Scientist: What surface does this nanobody cover on its target, the DUF1795 domain-containing protein from Planctomycetota? Here are the sequences.

Target: MPATFEGFGLKLLYPDNWTLAPRGEDEGDQGLTLELPTGGFLSIETLPITRGDDEILSEIDEMLREQYGSIESHEVQLDGADDNERAVDLSFYHLDLVVFSRVVLLDAPASTRDQMPIAGRLLIQFQAESRDFDANELVFTALLKQIRDT

Starting nanobody: QLQLVESGGGLVQAGGSLRLSCTASGSNYDMGWFRQGPGKEREFVAYIIGDTGKTYYADSVKGRFTISRDNAKNTLYLQMNSLKSEDTAVYYCAARVEYKGRYRLVWGKGTRVTVSS

This is the structural model for those sequences.
């Protein structure tokens, strides 16, 4: 039943009721976005070596604060992470709902060099209303394992 | 076990020049310079692709800094001209290595540059 994505040095199996978002031809991004039927998303993006982890995490925090106001965030250690993986959990309110966002930075596959010579890290973000997040956390964990094992 | 050793840091007056060196224990790496100023996070400065020689610079240093390498000596250079107080930082050499099919940076220990007025 799972759908398959191949690209950017990755091969991923994901639920077939999740929608692969279209990418614009002008984006030039090295990534993908999967949309949950309930409104959340999972995105994967290849970042260049010119962008530091703390710069990226600060930009995400700043963007969410600008849009949603008060944000709680903390760095977390995910099961199965190697010594170079980083993860941050963020939470905020939107329309009286609690939204969770999990941001993961890990090493990009070396095969990304063919499309991005200065590839460095993968940025992964899983964001959903808290109940949808909890209901799909095992799917995210399985996807993250596939990304780590590539 | 790639090792990177930076040298050439020191105290220099604003408007002056300084050249940093980084000696690698191996060859053919994509390499670059990053820096961390007081109370700031580490930021990108310059990078060079090993096989093509293509260079990349942060906007804040374009036109003032030049990255280059001497392949015979496995040495990366950063020529820093028209130095400003904002350039005060610990400068780190970094090389991109492949580890288990993925890219990872190896870092030197850094060399301090202080720009005084």
């Amino acid at each position: 039943m799972p759908a398959t994505f191949e690209g950017f040095g990755l091969k991923l199996l994901y639920p077939d009721n999740w929608t692969l978002a279209p990418r614009g031809e002008d984006e030039g991004d090295q990534g993908l976005t999967l949309e949950l039927p309930t409104g959340g998303f999972l995105s994967i993006e290849t970042l260049p070596i010119t962008r530091g982890d703390d710069e990226i995490l600060s930009e995400i925090d700043e963007m969410l604060r600008e849009q949603y106001g008060s944000i709680e965030s903390h760095e977390v250690q995910l099961d199965g992470a190697d010594d170079n993986e980083r993860a941050v959990d963020l939470s905020f309110y939107h329309l009286d709902l609690v939204v969770f966002s999990r941001v993961v930075l890990l090493d990009a596959p070396a095969s990304t060099r063919d499309q991005m010579p200065i590839a460095g890290r993968l940025l992964i973000q899983f964001q959903a209303e808290s109940r949808d997040f909890d209901a799909n956390e095992l799917v995210f964990t399985a996807l993250l394992k596939q990304i780590r094992d590539t | 076990q790639l090792q990177l050793v930076e040298s050439g840091g020191g105290l220099v007056q604003a408007g002056g020049s300084l050249r940093l060196s980084c000696t690698a224990s191996g060859s053919n790496y994509d390499m670059g310079w990053f820096r961390q100023g007081p109370g700031k996070e580490r930021e990108f400065v310059a990078y060079i692709i090993g096989d093509t020689g293509k260079t990349y610079y942060a906007d804040s240093v374009k036109g003032r800094f030049t990255i280059s390498r001497d392949n015979a000596k496995n040495t990366l250079y950063l020529q820093m001209n028209s130095l400003k107080s904002e350039d005060t930082a610990v400068y780190y050499c970094a090389a991109r290595v492949e580890y288990k099919g993925r890219y990872r940076l190896v870092w030197g220990k850094g060399t301090r540059v202080t720009v005084s007025s």

Colleague: It covers loops and neighbouring stretches of helix and strand. The target presents nonpolar Ile49 and Ile118, an acidic cluster of Asp82, Asp83 and Asp107, and a segment running from Ala108 to Arg113. Numbering is sequential along each chain, with no antibody scheme. All structures and binding outcomes here are computational estimates, and none is a measurement.

Scientist: What happens in the first round, with p.Leu105Asp in the binder?

Colleague: Leu105 rests against target Ile49. The replacement is predicted to impair binding severely, so the starting design remains our baseline, the best design so far. No reliable pose emerges, but a charge beside a nonpolar side chain is a plausible cause.

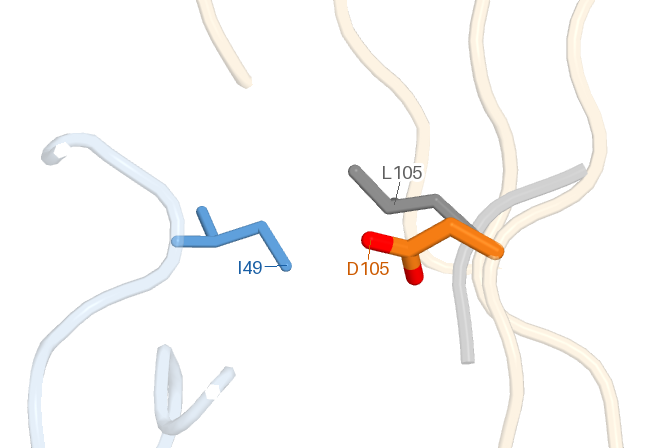
Binder p.Leu105Asp is laid onto the earlier pose near target Ile49, with the old side chain gray, the new one orange and the target blue. In every panel, a dashed line is a polar contact in that particular model; the text counts only contacts that most of the models share.

Scientist: What about p.Arg96Gln?

Colleague: Arg96 hydrogen-bonds to the backbone of target Pro117 and Ala119 and touches Ile118, while lying near the target's positive Arg113. The replacement is predicted to be tolerated, with no clear gain, and is not kept. Gln96 retains the Ala119 bond and meets target Ile49, while binder Asp51 loses its salt bridge to Arg113. Less repulsion may offset the lost contacts.

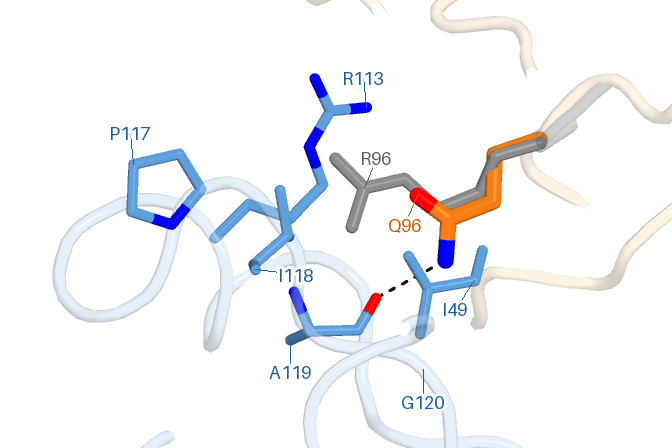
Binder p.Arg96Gln is shown with target Ile49, Arg113 and Pro117 through Gly120.

Scientist: And p.Tyr47Phe together with p.Ile49Leu?

Colleague: Binder Tyr47 lies against target Ile49 and Ile118, and binder Ile49 also meets Ile118. Predicted affinity increases, and both replacements enter the baseline. Phe47 contacts target Ile49, Leu49 only grazes the target, and binder Tyr103 gains a hydrogen bond to target Arg113. Removing a hydroxyl may suit this nonpolar patch, though neither replacement can be credited alone.

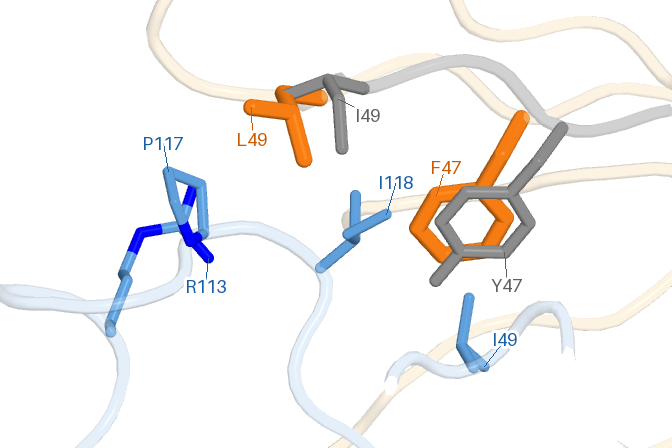
Binder p.Tyr47Phe and p.Ile49Leu appear with target Ile49, Arg113, Pro117 and Ile118.

Scientist: How does p.Leu49Tyr with p.Tyr103Trp fare?

Colleague: Leu49 skims target Arg113, Pro117 and Ile118. Tyr103 bonds backbone to backbone with target Ala108, leans on Ala110 and Arg113, and hydrogen-bonds to both. The pair is far inferior by the score and is dropped. Trp103 keeps only the Ala108 hydrogen bond. Tyr49 bonds to the backbone of target Arg113, as does binder Arg96, which releases target Pro117 and Ala119. The larger rings may disturb this network.

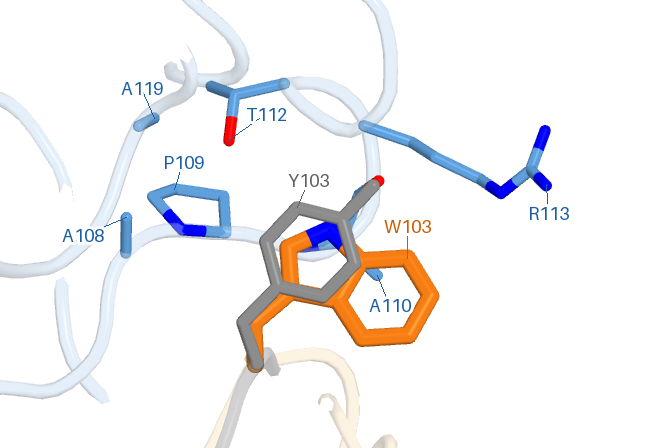
Binder p.Tyr103Trp is shown with target residues including Ala108, Ala110 and Arg113.

Scientist: What comes of p.Gly101Val with p.Arg104Tyr?

Colleague: Gly101 shares a backbone hydrogen bond with target Ala110. Arg104 forms salt bridges with target Asp82, Asp83 and Asp107 and rests on Asn84. Predicted affinity decreases sharply, and the baseline stands. There is no dependable pose to inspect. Losing the charge pairing could explain the result, although valine might also strain the loop.

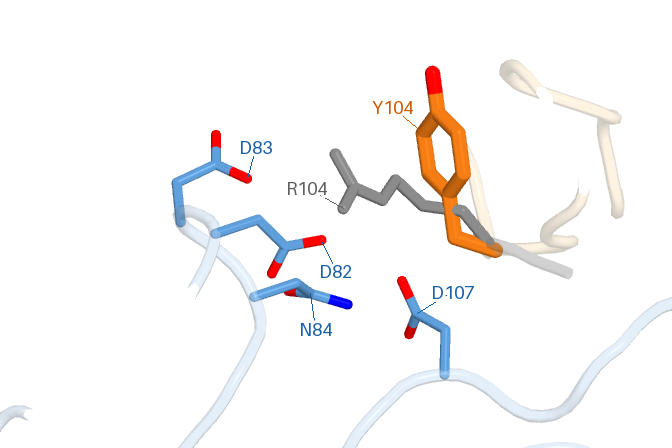
Binder p.Arg104Tyr is laid onto the earlier pose beside target Asp82, Asp83, Asn84 and Asp107.

Scientist: What does p.Tyr103Phe do?

Colleague: Tyr103 has its backbone bond to target Ala108, plus packing and hydrogen bonds at Ala110 and Arg113. The replacement is predicted to improve binding and joins the baseline. Phe103 gives up the latter hydrogen bonds, keeps the rest and adds contact with target Ala119. This alanine-rich spot seems to prefer a plain ring, perhaps because the hydroxyl's bonds do not repay its removal from water.

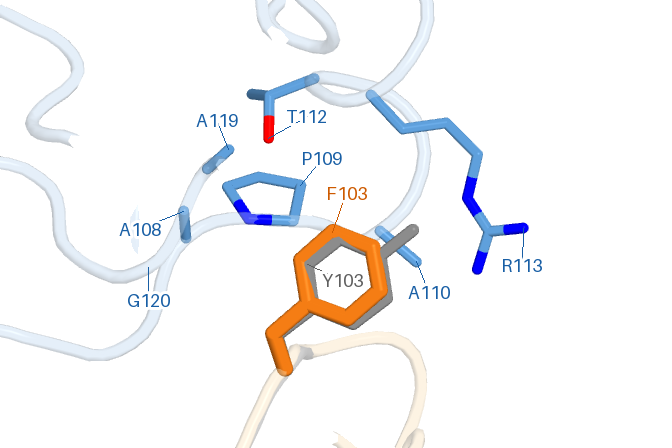
Binder p.Tyr103Phe appears with target residues including Ala108, Ala110, Arg113 and Ala119.

Scientist: And p.Arg96Gln on this baseline?

Colleague: Arg96 still holds the backbone of target Pro117 and Ala119 and touches Ile118. Here the replacement is predicted to be very damaging and is discarded. Gln96 meets target Ile49 and bonds to Arg113 and Ala119, but binder Glu98 loses target Ala110, and binder Phe103 loses Ala119. The cost of a replacement evidently depends on its surroundings, and Arg96 may now support its neighbours' packing.

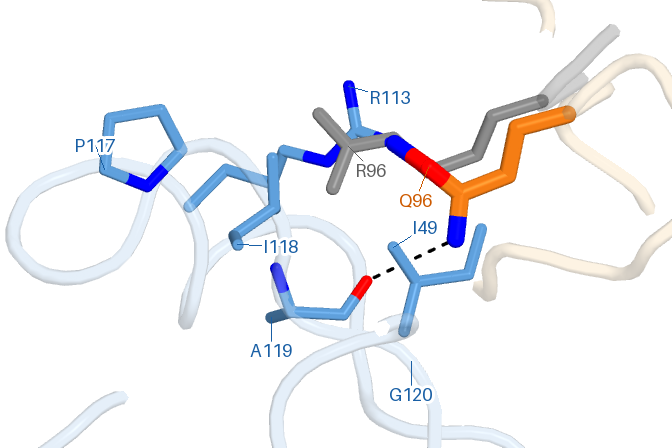
Binder p.Arg96Gln is drawn among target Ile49, Arg113 and Pro117 through Gly120.

Scientist: How about the round with p.Arg96Ile and p.Arg104Val?

Colleague: These arginines engage the target's Pro117 to Ala119 loop and its acidic cluster, respectively. The variant is far inferior to the baseline by the score, and its placement is uncertain. Short nonpolar side chains cannot supply those hydrogen bonds or salt bridges, which is the likely problem.

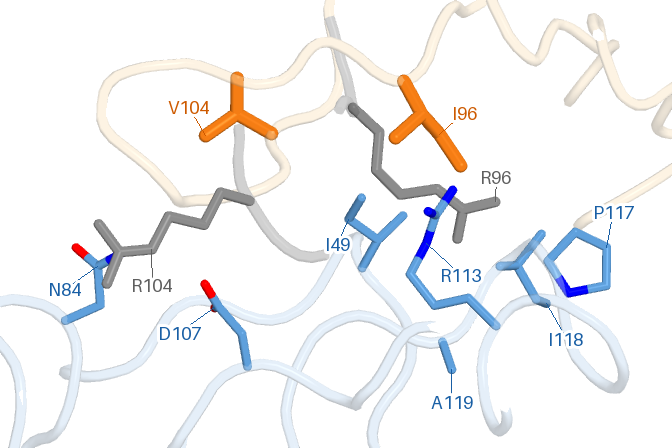
Binder p.Arg96Ile and p.Arg104Val are shown with target residues including Asp107, Pro117 and Ala119.

Scientist: What is predicted for p.Phe103Arg?

Colleague: Phe103 sits against target Ala110, Arg113 and Ala119. Predicted affinity decreases greatly, so phenylalanine stays. Arg103 keeps the backbone bond to target Ala108 and adds a hydrogen bond to Thr112, but loses Ala119 and brings positive charge close to Arg113. Repulsion and poorer nonpolar packing probably outweigh the new bond.

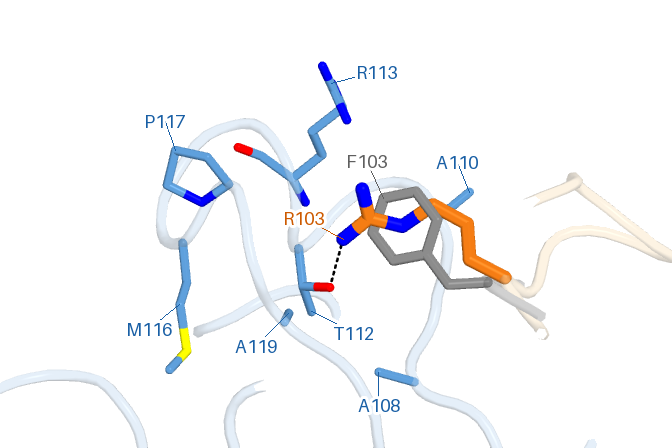
Binder p.Phe103Arg appears with target residues including Ala110, Thr112, Arg113 and Ala119.

Scientist: And p.Arg96Gln combined with p.Phe103Tyr?

Colleague: Arg96 bonds to the backbone of target Pro117 and Ala119, while Phe103 covers Ala110, Arg113 and Ala119. The combination is predicted to impair binding heavily and is not adopted. Gln96 bonds to target Arg113 and Ala119, but Tyr103 lacks the Ala119 contact. Binder Glu98 and Arg102 also lose target Ala110 and Ala108, respectively, suggesting a looser fit along the loop.

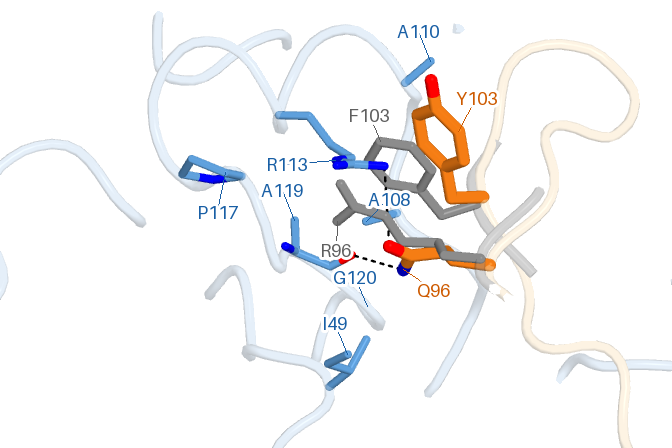
Binder p.Phe103Tyr and p.Arg96Gln are drawn with target residues including Ala110, Arg113 and Ala119.

Scientist: What about p.Arg104Tyr alone?

Colleague: Arg104 pairs with the target's acidic cluster. The replacement is predicted to be highly damaging, and arginine remains. Tyr104 merely brushes target Asn84 and Asp107, while binder Arg96 and Phe103 lose some packing. This isolates position 104 and suggests that a neutral ring cannot stand in for the charge.

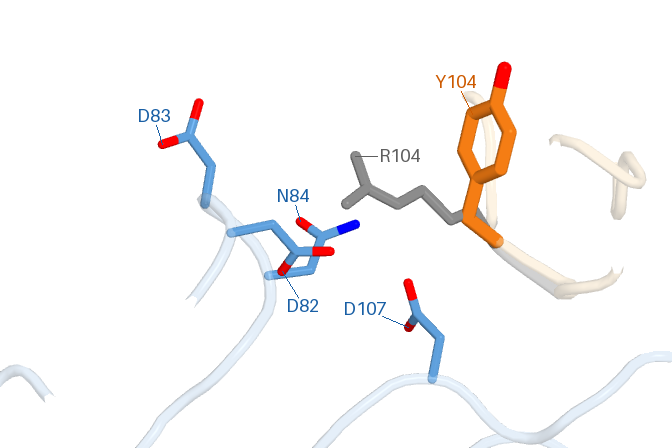
Binder p.Arg104Tyr is shown beside target Asp82, Asp83, Asn84 and Asp107.

Scientist: How does p.Arg96Met compare?

Colleague: Arg96 grips the target backbone on either side of Ile118. Methionine is far inferior by the score, leaving the baseline unchanged. Met96 lies against target Ile49 and Arg113 without those hydrogen bonds, and binder Glu98 and Phe103 lose contacts. Apparently the bonds matter more than relief from the nearby like charge.

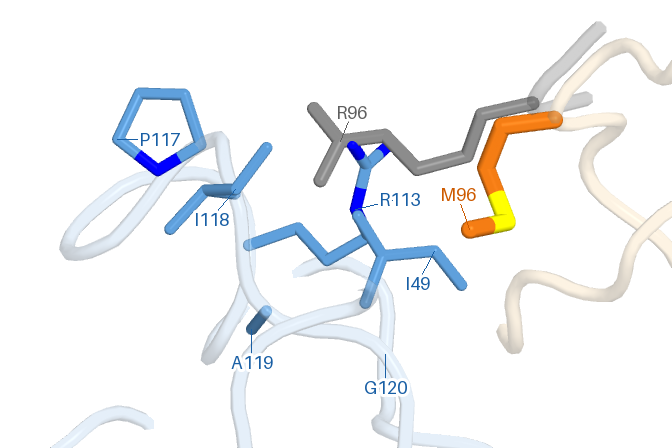
Binder p.Arg96Met appears with target Ile49, Arg113 and Pro117 through Gly120.

Scientist: What follows from p.Leu49Phe?

Colleague: Binder Leu49 makes only glancing contact with target Pro117 and Ile118. Predicted affinity decreases steeply, so leucine is retained. Phe49 actually sits more fully against both residues, and the contacts do not explain the loss.

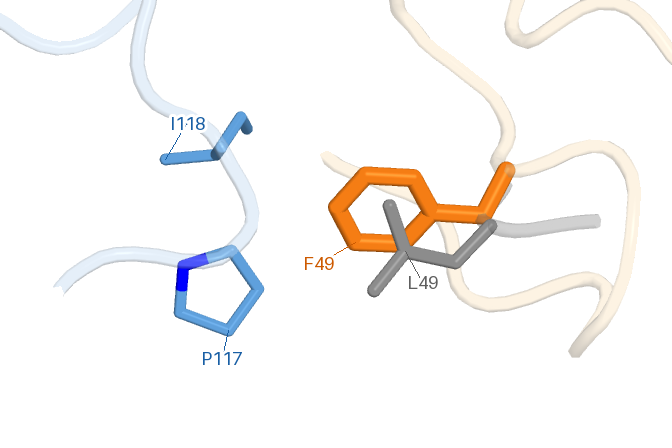
Binder p.Leu49Phe is drawn with target Pro117 and Ile118.

Scientist: And the round with p.Phe103Glu?

Colleague: The Phe103 ring meets target Ala110, Arg113 and Ala119. The replacement is predicted to impair binding, though less than arginine does, and is set aside. Glu103 forms a salt bridge with Arg113 but loses Ala119, and binder Arg96 shifts its packing from target Ile118 to Arg113. Opposite charge may only partly compensate for the missing ring.

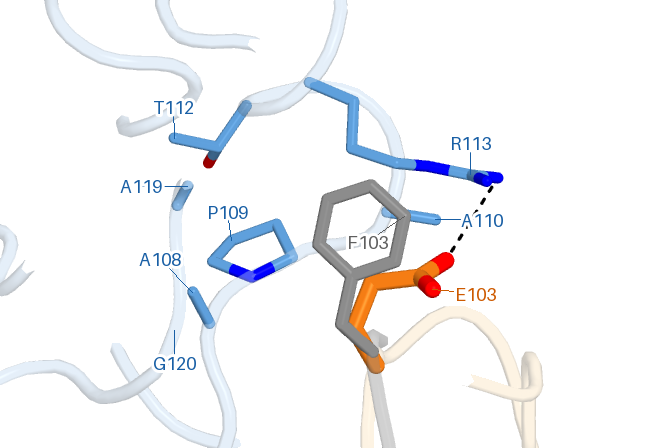
Binder p.Phe103Glu is shown with target residues including Ala110, Arg113 and Ala119.

Scientist: What happens with p.Gly101Ser?

Colleague: Gly101 bonds to target Ala110 through the backbone. Predicted affinity is essentially unchanged, and the baseline keeps glycine. Ser101 makes the same bond, presumably because a small side chain leaves the backbone undisturbed.

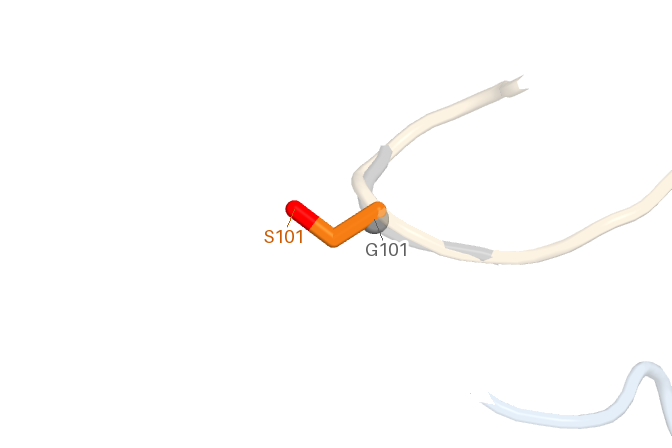
Binder p.Gly101Ser is shown with no target residue close enough to be drawn.

Scientist: How do p.Arg96Gly and p.Arg104Lys do together?

Colleague: Arg96 holds the target's Pro117 to Ala119 loop, and Arg104 its acidic cluster. The pair is predicted to be severely damaging and is rejected. Gly96 has no stable contact, and Lys104 just grazes target Asn84, without salt bridges. Binder Arg102 loses contacts, and Phe103 trades target Ala110 for Ile49 and Gly120. Charge alone may not suffice at 104, but the glycine confounds that reading.

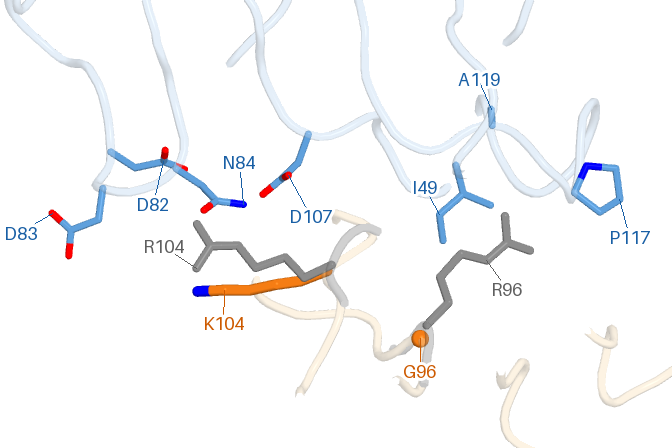
Binder p.Arg104Lys and p.Arg96Gly appear with target residues including Asp82, Asp83, Asp107 and Pro117.

Scientist: What about p.Leu49Tyr with p.Tyr56Met?

Colleague: Leu49 lightly touches target Pro117 and Ile118, and Tyr56 rests on Ile118. By the score, the variant is far inferior, so neither is kept. Both new residues contact Ile118. Tyr49 and binder Arg96 bond to the backbone of target Arg113, while Arg96 loses target Pro117 and Phe103 loses target Ala119. Arg96 shifts in both Tyr49 variants, hinting that tyrosine disturbs it, though neither round isolates that effect.

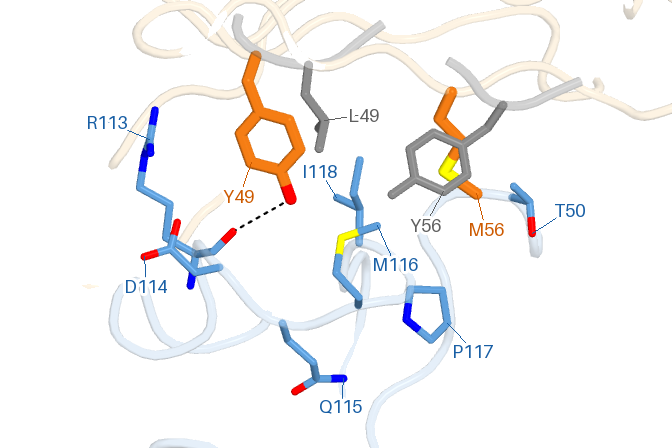
Binder p.Leu49Tyr and p.Tyr56Met are drawn with target Thr50 and Arg113 through Ile118.

Scientist: And p.Arg96Phe with p.Phe103Trp?

Colleague: Arg96 bonds to target Pro117 and Ala119, and Phe103 nestles against Ala110, Arg113 and Ala119. Predicted affinity decreases sharply, and the baseline holds. Phe96 meets target Ile49 and Arg113 without hydrogen bonds, Trp103 misses Ala119, and binder Glu98 and Arg102 lose packing. Bulky rings may keep the loop from settling, but their effects cannot be separated.

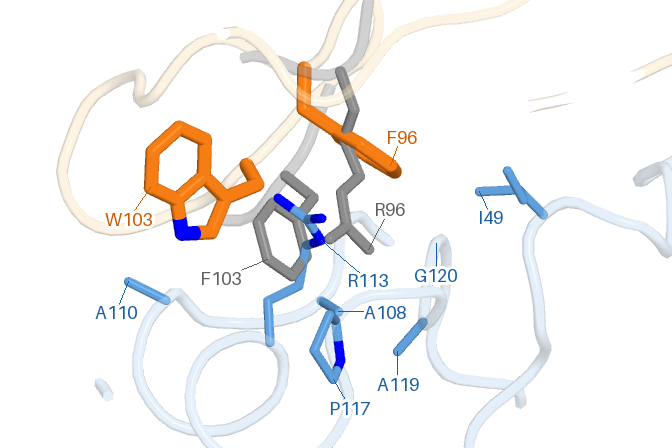
Binder p.Phe103Trp and p.Arg96Phe are shown with target residues including Ile49, Ala110, Arg113 and Ala119.

Scientist: Which design comes out best overall?

Colleague: The one carrying p.Tyr47Phe, p.Ile49Leu and p.Tyr103Phe. It is far superior to the start by the score, and its interface is predicted with confidence.

Final nanobody: QLQLVESGGGLVQAGGSLRLSCTASGSNYDMGWFRQGPGKEREFVAFILGDTGKTYYADSVKGRFTISRDNAKNTLYLQMNSLKSEDTAVYYCAARVEYKGRFRLVWGKGTRVTVSS

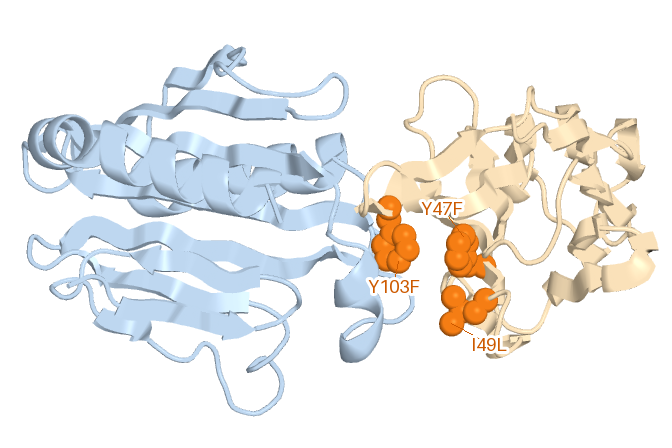
The whole final complex shows the target in pale blue and the binder in pale orange, with side chains that differ from the start as orange spheres.

Scientist: So what does this target want from a binder?

Colleague: The predictions favor arginine at binder position 104 for the acidic cluster, arginine at 96 for the backbone of target Pro117 and Ala119, and phenylalanine at 103 against target Ala110, Arg113 and Ala119. They favor Phe47 and Leu49 as a pair, with binder Phe47 covering target Ile49 and joining Tyr56 on target Ile118. Binder residues 101 to 103 add hydrogen bonds to the target backbone, and either glycine or serine suits 101.

They disfavor aromatic rings at binder 49, aspartate at 105, either charge at 103, and giving up Arg96 or Arg104 in the final design. An added hydrogen bond, salt bridge or packing contact does not by itself raise predicted affinity, so each needs weighing against what the rest of the interface loses.